Biochemist: A phenylalanine sits amid the site on our target, a MarR family winged helix-turn-helix transcriptional regulator from an unclassified Bosea. The binder is a 78-residue minibinder.

The target sequence is MKTEDMLIGALLRVPAQAIQRRLIKELNASGFDELRLPHMAVLQFPGPDGVRPGTLAERAGMSKQAMNQLLRSLEASGYIARSDLPGESGARVIRLTERGDAAFSKMVESLRDIEREWRAELGSERFGQLKALLFHVWDSPLAR

The starting design is MDAWDRYWELGLKLRDIAKFARGEMGLEEANRAFNEASETFFKLFRRAEREGDEELMFALIEIMIQIKHLYRRGRRRQ

The predicted pose of the binder on its target:
């Protein structure tokens, strides 16, 4: 197969789908096999200071009941915990546990591993050029 | 309005947070950007979930992983 026989859309889609599949596989293989896409989404929210469940529900456009159901699943699996804010009695926030932080760190590690492997295969200069070209397209009307 | 148009809003937040990670933005501004990114992310994610658009669900997770990663890096510099 020659490069000129493929249109750019197919060349972009196949590697993107491979990245997606690998991220899920690596999370499962690392012991985070309870996580589904909605759980992975919630793990993005709690910053270092935590977040109140009501604030989370409001920002997500969800009822407090629906948000609490999702949070209970993550709490039961040990990815999040509720805690009081220092100095603010009665205010409870959601924070990532050590397990939740490890799951998030694994997501980051997996994406960085993929880039290291592509760099090793293509060479550092060529990989850097690829990223620069994709970034220029991304940061242009072509990607809007 | 196409959900991918709103996905580009997260790209703007990624630029802001990348500046924060490099020490080129203050904490208060970075907190606003992260909170706004989180809100936009979750609303789009729920839309994609309702529509069964797993490709968009994953794209949103992936960009938000990087936004949160860089935000945490900027916080450690404080």
């Amino acid at each position: 197969m020659k490069t000129e026989d493929m249109l750019i859309g197919a060349l972009l889609r196949v590697p993107a789908q491979a990245i997606q599949r690998r991220l899920i596989k690596e999370l499962n293989a690392s012991g985070f096999d309870e996580l589904r896409l909605p759980h992975m989404a919630v793990l993005q929210f709690p910053g270092p200071d935590g977040v109140r469940p009501g604030t989370l529900a409001e920002r997500a456009g969800m009822s407090k009941q629906a948000m609490n159901q999702l949070l209970r699943s993550l709490e039961a699996s040990g990815y999040i915990a509720r805690s009081d804010l220092p100095g603010e009695s009665g205010a409870r926030v959601i924070r990532l546990t050590e397990r939740g932080d490890a799951a998030f760190s694994k997501m980051v590690e997996s994406l960085r591993d993929i880039e290291r492997e592509w760099r090793a295969e293509l060479g550092s200069e060529r990989f850097g050029q690829l990223k620069a070209l994709l970034f220029h397209v991304w940061d242009s009307p072509l990607a809007r | 309005m196409d959900a991918w148009d709103r996905y580009w809003e997260l790209g703007l937040k990624l630029r802001d947070i990348a500046k924060f990670a490099r020490g080129e933005m203050g904490l208060e501004e970075a907190n606003r950007a992260f909170n706004e990114a989180s809100e936009t992310f979750f609303k789009l994610f729920r839309r994609a979930e309702r529509e069964g658009d797993e490709e968009l669900m994953f794209a949103l997770i992936e960009i938000m992983i990087q936004i949160k990663h860089l935000y945490r890096r900027g916080r450690r510099r404080q």

Structural biologist: The structures and binding effects here all come from computation, and none is measured. The binder's second and third helices make most of the contacts.

Biochemist: Could tyrosine in place of the binder's Phe58, with proline in place of Arg75, weaken the predicted interaction?

Structural biologist: Unlikely; it should stay similar. Tyr58 lies against the target's Gln20, Ile24 and Leu37, as phenylalanine does. Proline gives up Arg75's salt bridge to target Asp49 and its contact with Pro48, so those may be dispensable. We keep the starting design.

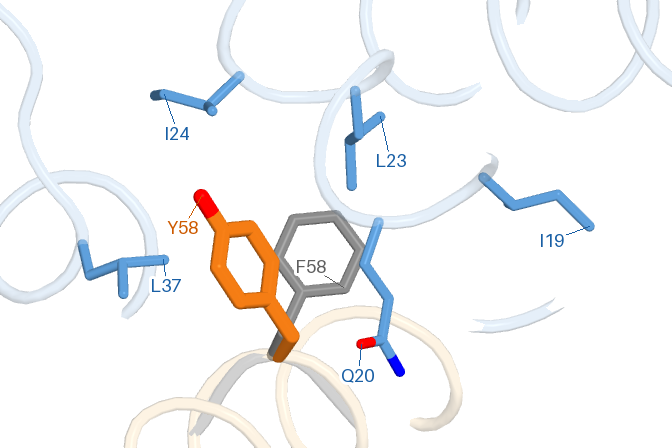
Tyrosine in place of Phe58 near target Gln20, Ile24 and Leu37, with the old side chain gray, the new one orange and target residues blue. Only one of the repeated predictions is pictured each time, with dashes for its possible hydrogen bonds; the text follows the consensus of the predictions, so the two can differ.

Biochemist: Is predicted binding lower or higher with lysine in place of Ile65?

Structural biologist: Much lower, in the prediction. Ile65 nestles among the target's Phe104, Met107, Val108 and Leu111. With lysine, the binder finds no reliable placement, probably because burying a charge in that greasy patch is costly.

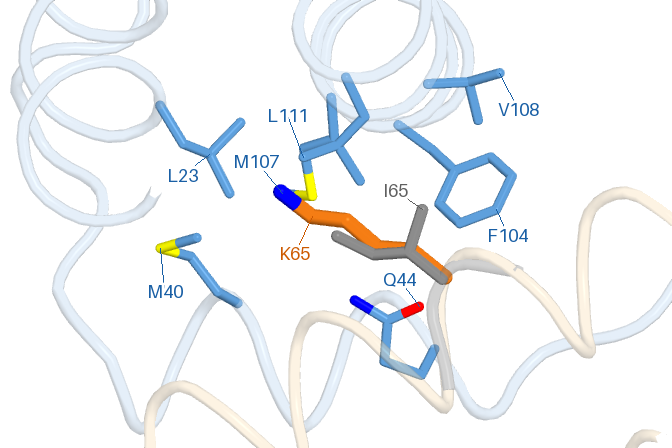
Lysine in place of Ile65, laid onto the earlier design's pose, near target Phe104, Met107, Val108 and Leu111.

Biochemist: What's the verdict on leucine in place of the binder's Phe45, with valine in place of Ile65?

Structural biologist: Unfavorable: weaker predicted binding. The ring covers target Leu37, Pro38 and Ala41, whereas leucine only grazes Leu37 and Ala41. Valine keeps isoleucine's four partners with one carbon fewer. Both mutations remove hydrophobic surface, and this design cannot separate their effects.

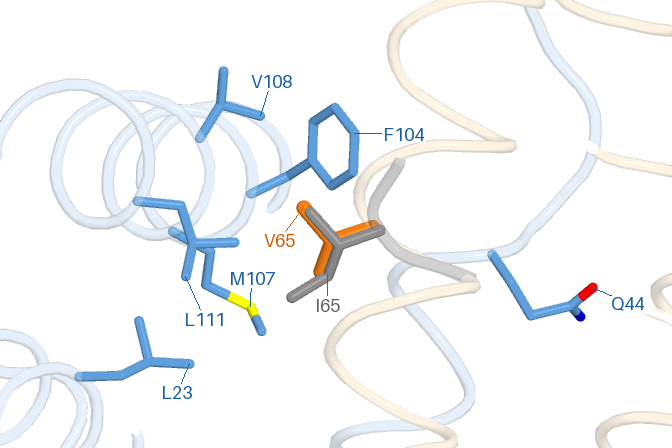
Valine in place of Ile65, near target Phe104, Met107, Val108 and Leu111.

Biochemist: Will leucine in place of Phe58 let the binder engage the target more strongly?

Structural biologist: Yes, more strongly, by prediction. Leucine retains target Gln20, Ile24 and Leu37. Elsewhere, binder Ile65 reaches target Leu23, and Phe42 trades target Met67 for Leu56. The smaller side chain may let the helices settle more comfortably. This becomes the best design so far.

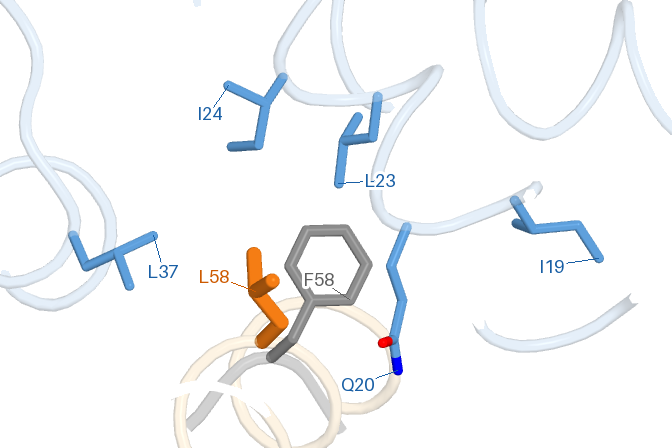
Leucine in place of Phe58, near target Gln20, Leu23, Ile24 and Leu37.

Biochemist: Is it true that asparagine in place of Lys68 would leave binding unaffected?

Structural biologist: No, predicted binding would rise. Lysine hydrogen-bonds to the target backbone at Leu43, Gln44 and Pro46. Asparagine bonds to both the backbone and side chain of Gln44, and still touches Phe104. A short, neutral amide may be cheaper to tuck in here than a flexible, charged chain. Asn68 joins Leu58 in the best design so far.

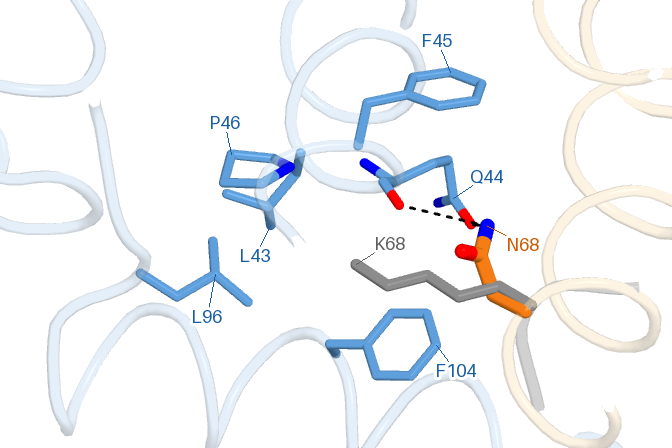
Asparagine in place of Lys68, near target Leu43, Gln44, Pro46 and Phe104.

Biochemist: Could isoleucine in place of the binder's Phe45 give a tighter hold?

Structural biologist: No, the modelled hold stays similar. Isoleucine loses target Leu37 and Pro38 and just brushes Ala41. Binder Phe34 now meets the target's own Phe45, which may compensate. The mutation isn't carried forward.

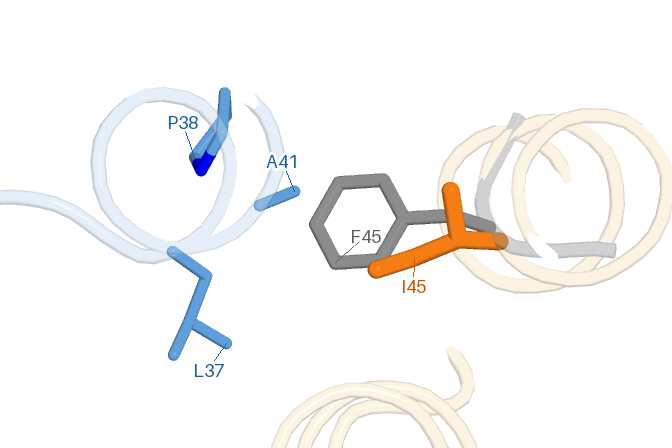
Isoleucine in place of binder Phe45, near target Leu37, Pro38 and Ala41.

Biochemist: Could leucine in place of that same Phe45, now alone, weaken the interaction?

Structural biologist: Unlikely; it is predicted to stay similar, so phenylalanine remains. Leucine also loses the ring's contacts and only skims target Ala41. That suggests Val65 was the costly mutation in the earlier pair, although the surrounding design has since changed.

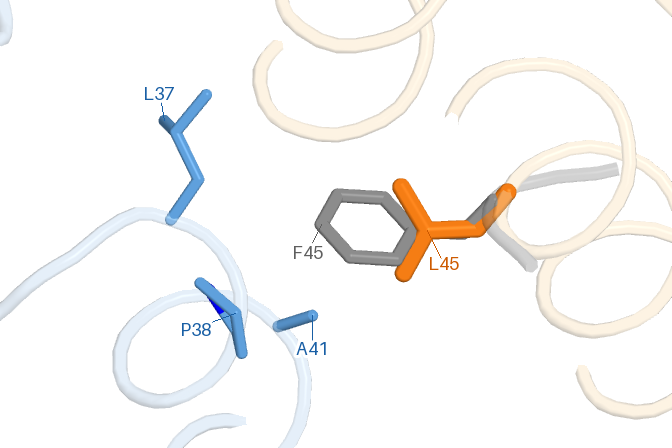
Leucine in place of binder Phe45, near target Leu37, Pro38 and Ala41.

Biochemist: Is binding lower or higher with isoleucine in place of Glu39 and arginine in place of Ala59?

Structural biologist: Lower, as computed. Glu39 rests against the target's Arg59, which isoleucine hardly reaches. The binder's new arginine, like alanine, only grazes target Gln20, and binder Trp8 loses target Trp138. Either a lost acid near a positive charge or a poorly accommodated long side chain could be responsible.

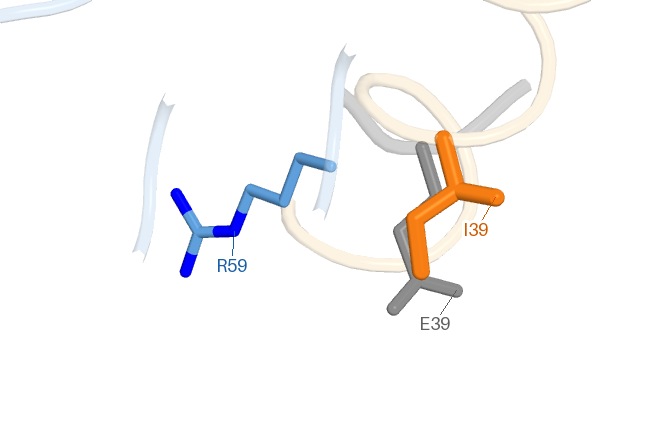
Isoleucine in place of Glu39, near target Arg59.

Biochemist: What's the verdict on tyrosine in place of the binder's Phe45?

Structural biologist: Indifferent: no real change in predicted binding. The ring still covers target Leu37, Pro38 and Ala41, and the hydroxyl bonds to Leu37's backbone. That bond may merely repay the cost of shedding water. Phenylalanine stays.

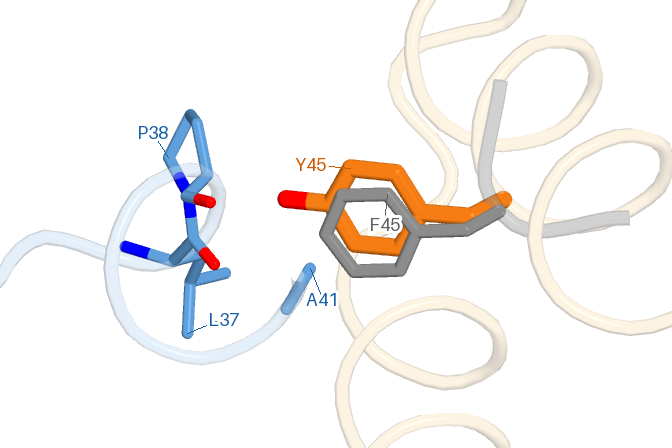
Tyrosine in place of binder Phe45, near target Leu37, Pro38 and Ala41.

Biochemist: Will tryptophan in place of Phe41 let the binder engage more strongly?

Structural biologist: No, less strongly, the prediction says. Either ring touches target Ala41 and Phe45, but with tryptophan, binder Glu54 and Leu58 lose target Leu37, and Arg46 loses Met62. The extra bulk may nudge neighboring contacts apart.

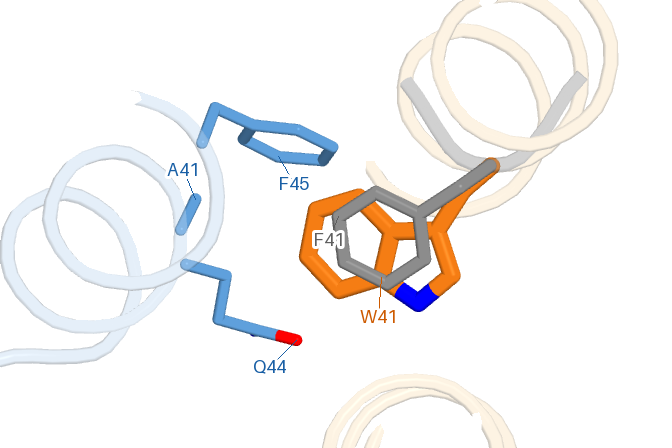
Tryptophan in place of Phe41, near target Ala41, Gln44 and Phe45.

Biochemist: Is it true that valine in place of Ile63 would leave binding unaffected?

Structural biologist: Yes, essentially unaffected in the model. Neither side chain makes a lasting contact with the target, so trimming a carbon probably matters little. We keep isoleucine.

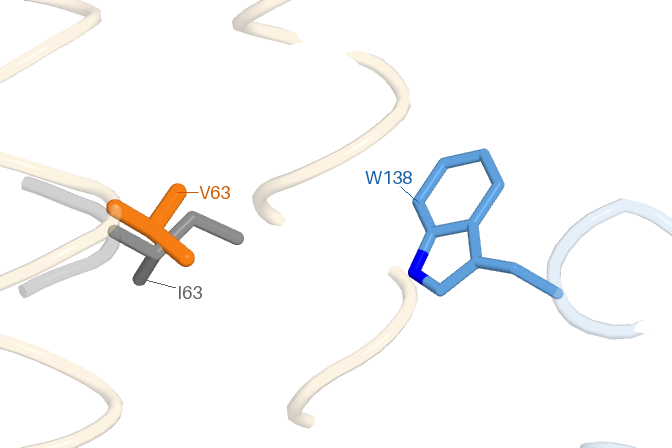
Valine in place of Ile63, shown with target Trp138.

Biochemist: Could tryptophan in place of Phe42, with serine in place of Ala59, give a tighter hold?

Structural biologist: Yes, a tighter predicted hold. Tryptophan keeps target Val42, Phe45, Arg59 and Ala60, and exchanges Leu56 for Ala41. Serine hydrogen-bonds to target Gln20, which alanine scarcely reaches, and binder Arg46 gains a bond to target Ala60's backbone. The broader ring, the hydroxyl or both could be helping. Both mutations enter the best design so far.

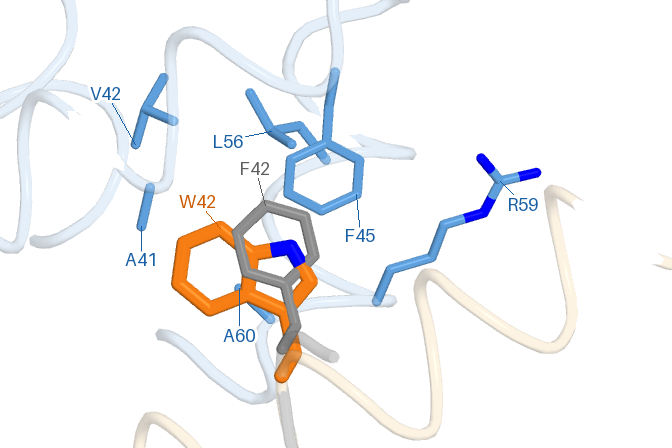
Tryptophan in place of Phe42, near target Ala41, Val42, Phe45, Arg59 and Ala60.

Biochemist: Could valine in place of Glu39 weaken the interaction?

Structural biologist: Unlikely; predicted binding stays similar, and glutamate is retained. Glu39 has no consistent target contact by now, and valine only brushes target Arg59. This hints that arginine at binder position 59 was the earlier liability, though it doesn't prove it.

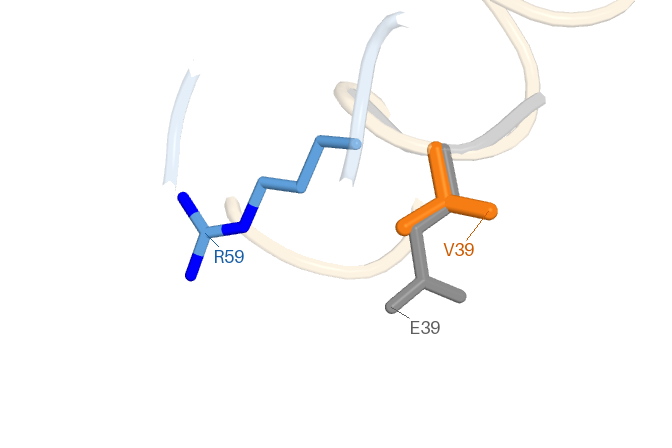
Valine in place of Glu39, near target Arg59.

Biochemist: Is binding lower or higher with lysine in place of Ser59?

Structural biologist: Far lower, in the prediction. Serine's hydrogen bond to target Gln20 disappears, and lysine hardly touches that residue. Binder Glu55 also loses its salt bridge to target Arg13, and Trp8 loses Trp138. Together with the arginine design, this suggests that long, positive side chains fit poorly here.

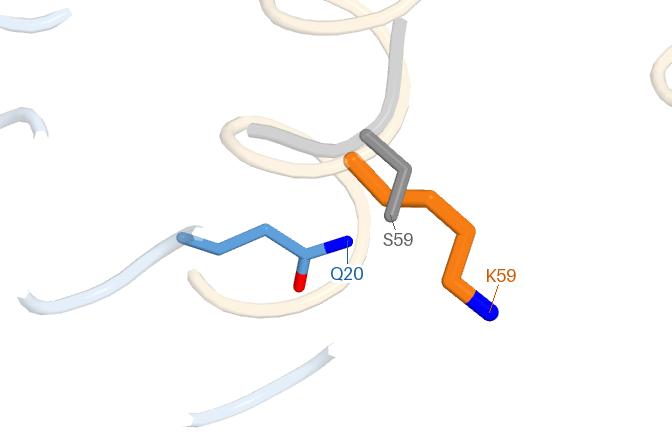
Lysine in place of Ser59, near target Gln20.

Biochemist: What's the verdict on asparagine in place of Gly11, with lysine in place of Arg15?

Structural biologist: Indifferent: predicted binding hardly moves. On the first helix, asparagine touches and hydrogen-bonds to target Trp138, which glycine only skims. Lysine preserves arginine's salt bridge to target Asp139 and touches Trp138, but approaches the like charge of Arg144. Binder Trp8 loses Trp138, so gains and losses may cancel. Neither mutation is kept.

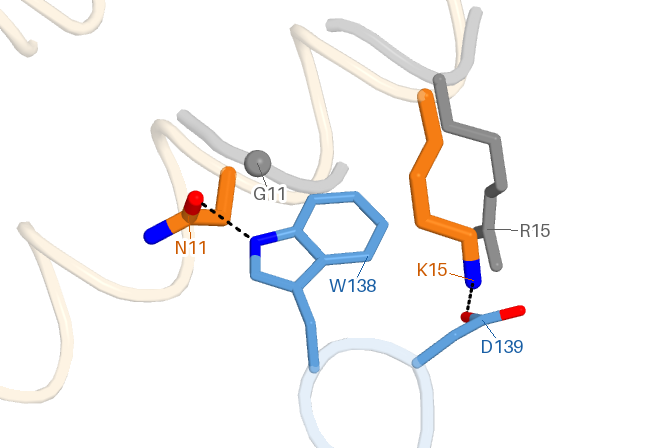
Asparagine in place of Gly11 and lysine in place of Arg15, near target Trp138 and Asp139.

Biochemist: Will glutamate in place of Asn68 let the binder engage more strongly?

Structural biologist: No, much less strongly, as computed. Glutamate still touches target Phe104 but loses the bond to Gln44's backbone. Other designs lose that bond without harm, so the charge is the likelier problem. Lysine and asparagine can donate hydrogen bonds to backbone carbonyls, whereas a carboxylate would repel them.

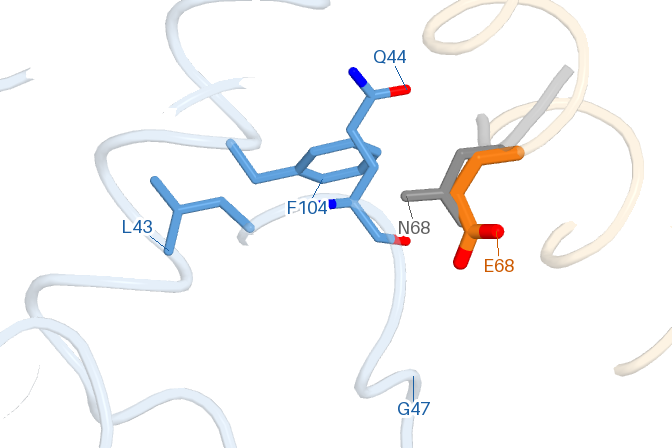
Glutamate in place of Asn68, near target Leu43, Gln44 and Phe104.

Biochemist: Is it true that leucine in place of Ile61 would leave binding unaffected?

Structural biologist: Yes, it is expected to be essentially unaffected. Leucine keeps target Leu37 and Met40 and adds Ala41. Either hydrophobic shape seems to serve, and isoleucine stays.

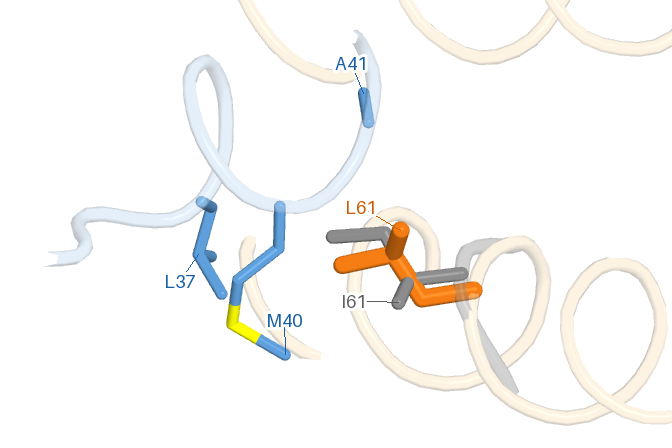
Leucine in place of Ile61, near target Leu37, Met40 and Ala41.

Biochemist: Could tyrosine in place of Phe41, with phenylalanine in place of Met64, give a tighter hold?

Structural biologist: No, a looser predicted hold. Tyrosine keeps target Ala41 and Phe45 and adds a hydrogen bond to Gln44. Phe64 touches target Gln44 and Phe45, as methionine does, while binder Asn35 loses its bond to target Arg59. Two enlarged neighbors may crowd each other, but the contacts don't establish the cause.

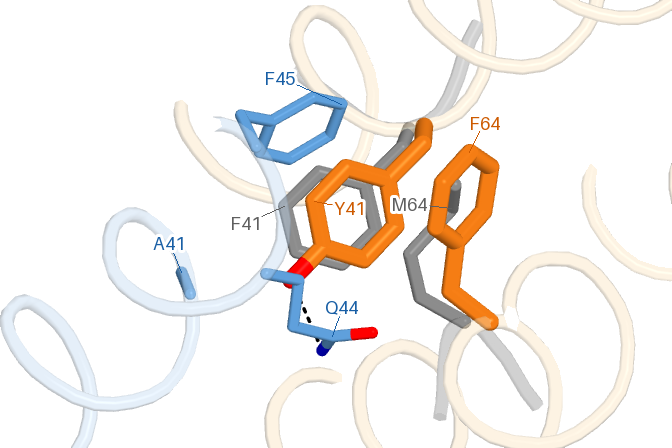
Tyrosine in place of Phe41 and phenylalanine in place of Met64, near target Ala41, Gln44 and Phe45.

Biochemist: Which design comes out best overall?

Structural biologist: The one carrying Trp42, Leu58, Ser59 and Asn68. It is predicted to bind far better than the start, with a confidently modelled interface.

Its sequence is MDAWDRYWELGLKLRDIAKFARGEMGLEEANRAFNEASETFWKLFRRAEREGDEELMLSLIEIMIQINHLYRRGRRRQ

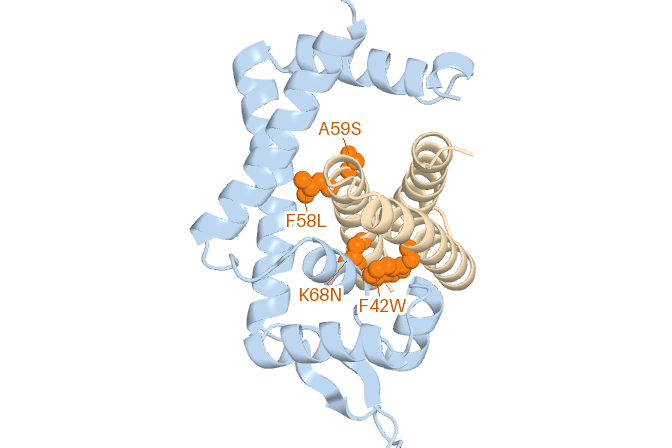
The whole final complex, with the target pale blue, the binder pale orange and side chains that differ from the start as orange spheres.

Biochemist: So what does this target want from a binder?

Structural biologist: The predictions favor a hydrophobic center with well-fitted polar residues beside it. On the binder's third helix, that means isoleucine at 65 against target Met107, Val108 and Leu111, leucine at 58 against Ile24 and Leu37, and isoleucine or leucine at 61. On the second helix, they favor phenylalanine at 41 and a large aromatic at 42, both against target Phe45. Position 68 does best with a neutral amide facing target Gln44, and 59 with something small facing Gln20, though Ser59 and Trp42 show their benefit only as a pair.

Binder positions 39, 45 and 63 tolerate the nonpolar or aromatic replacements tried alone. The predictions argue against lysine at 65, a long positive side chain at 59, an acid at 68 and extra bulk around 41.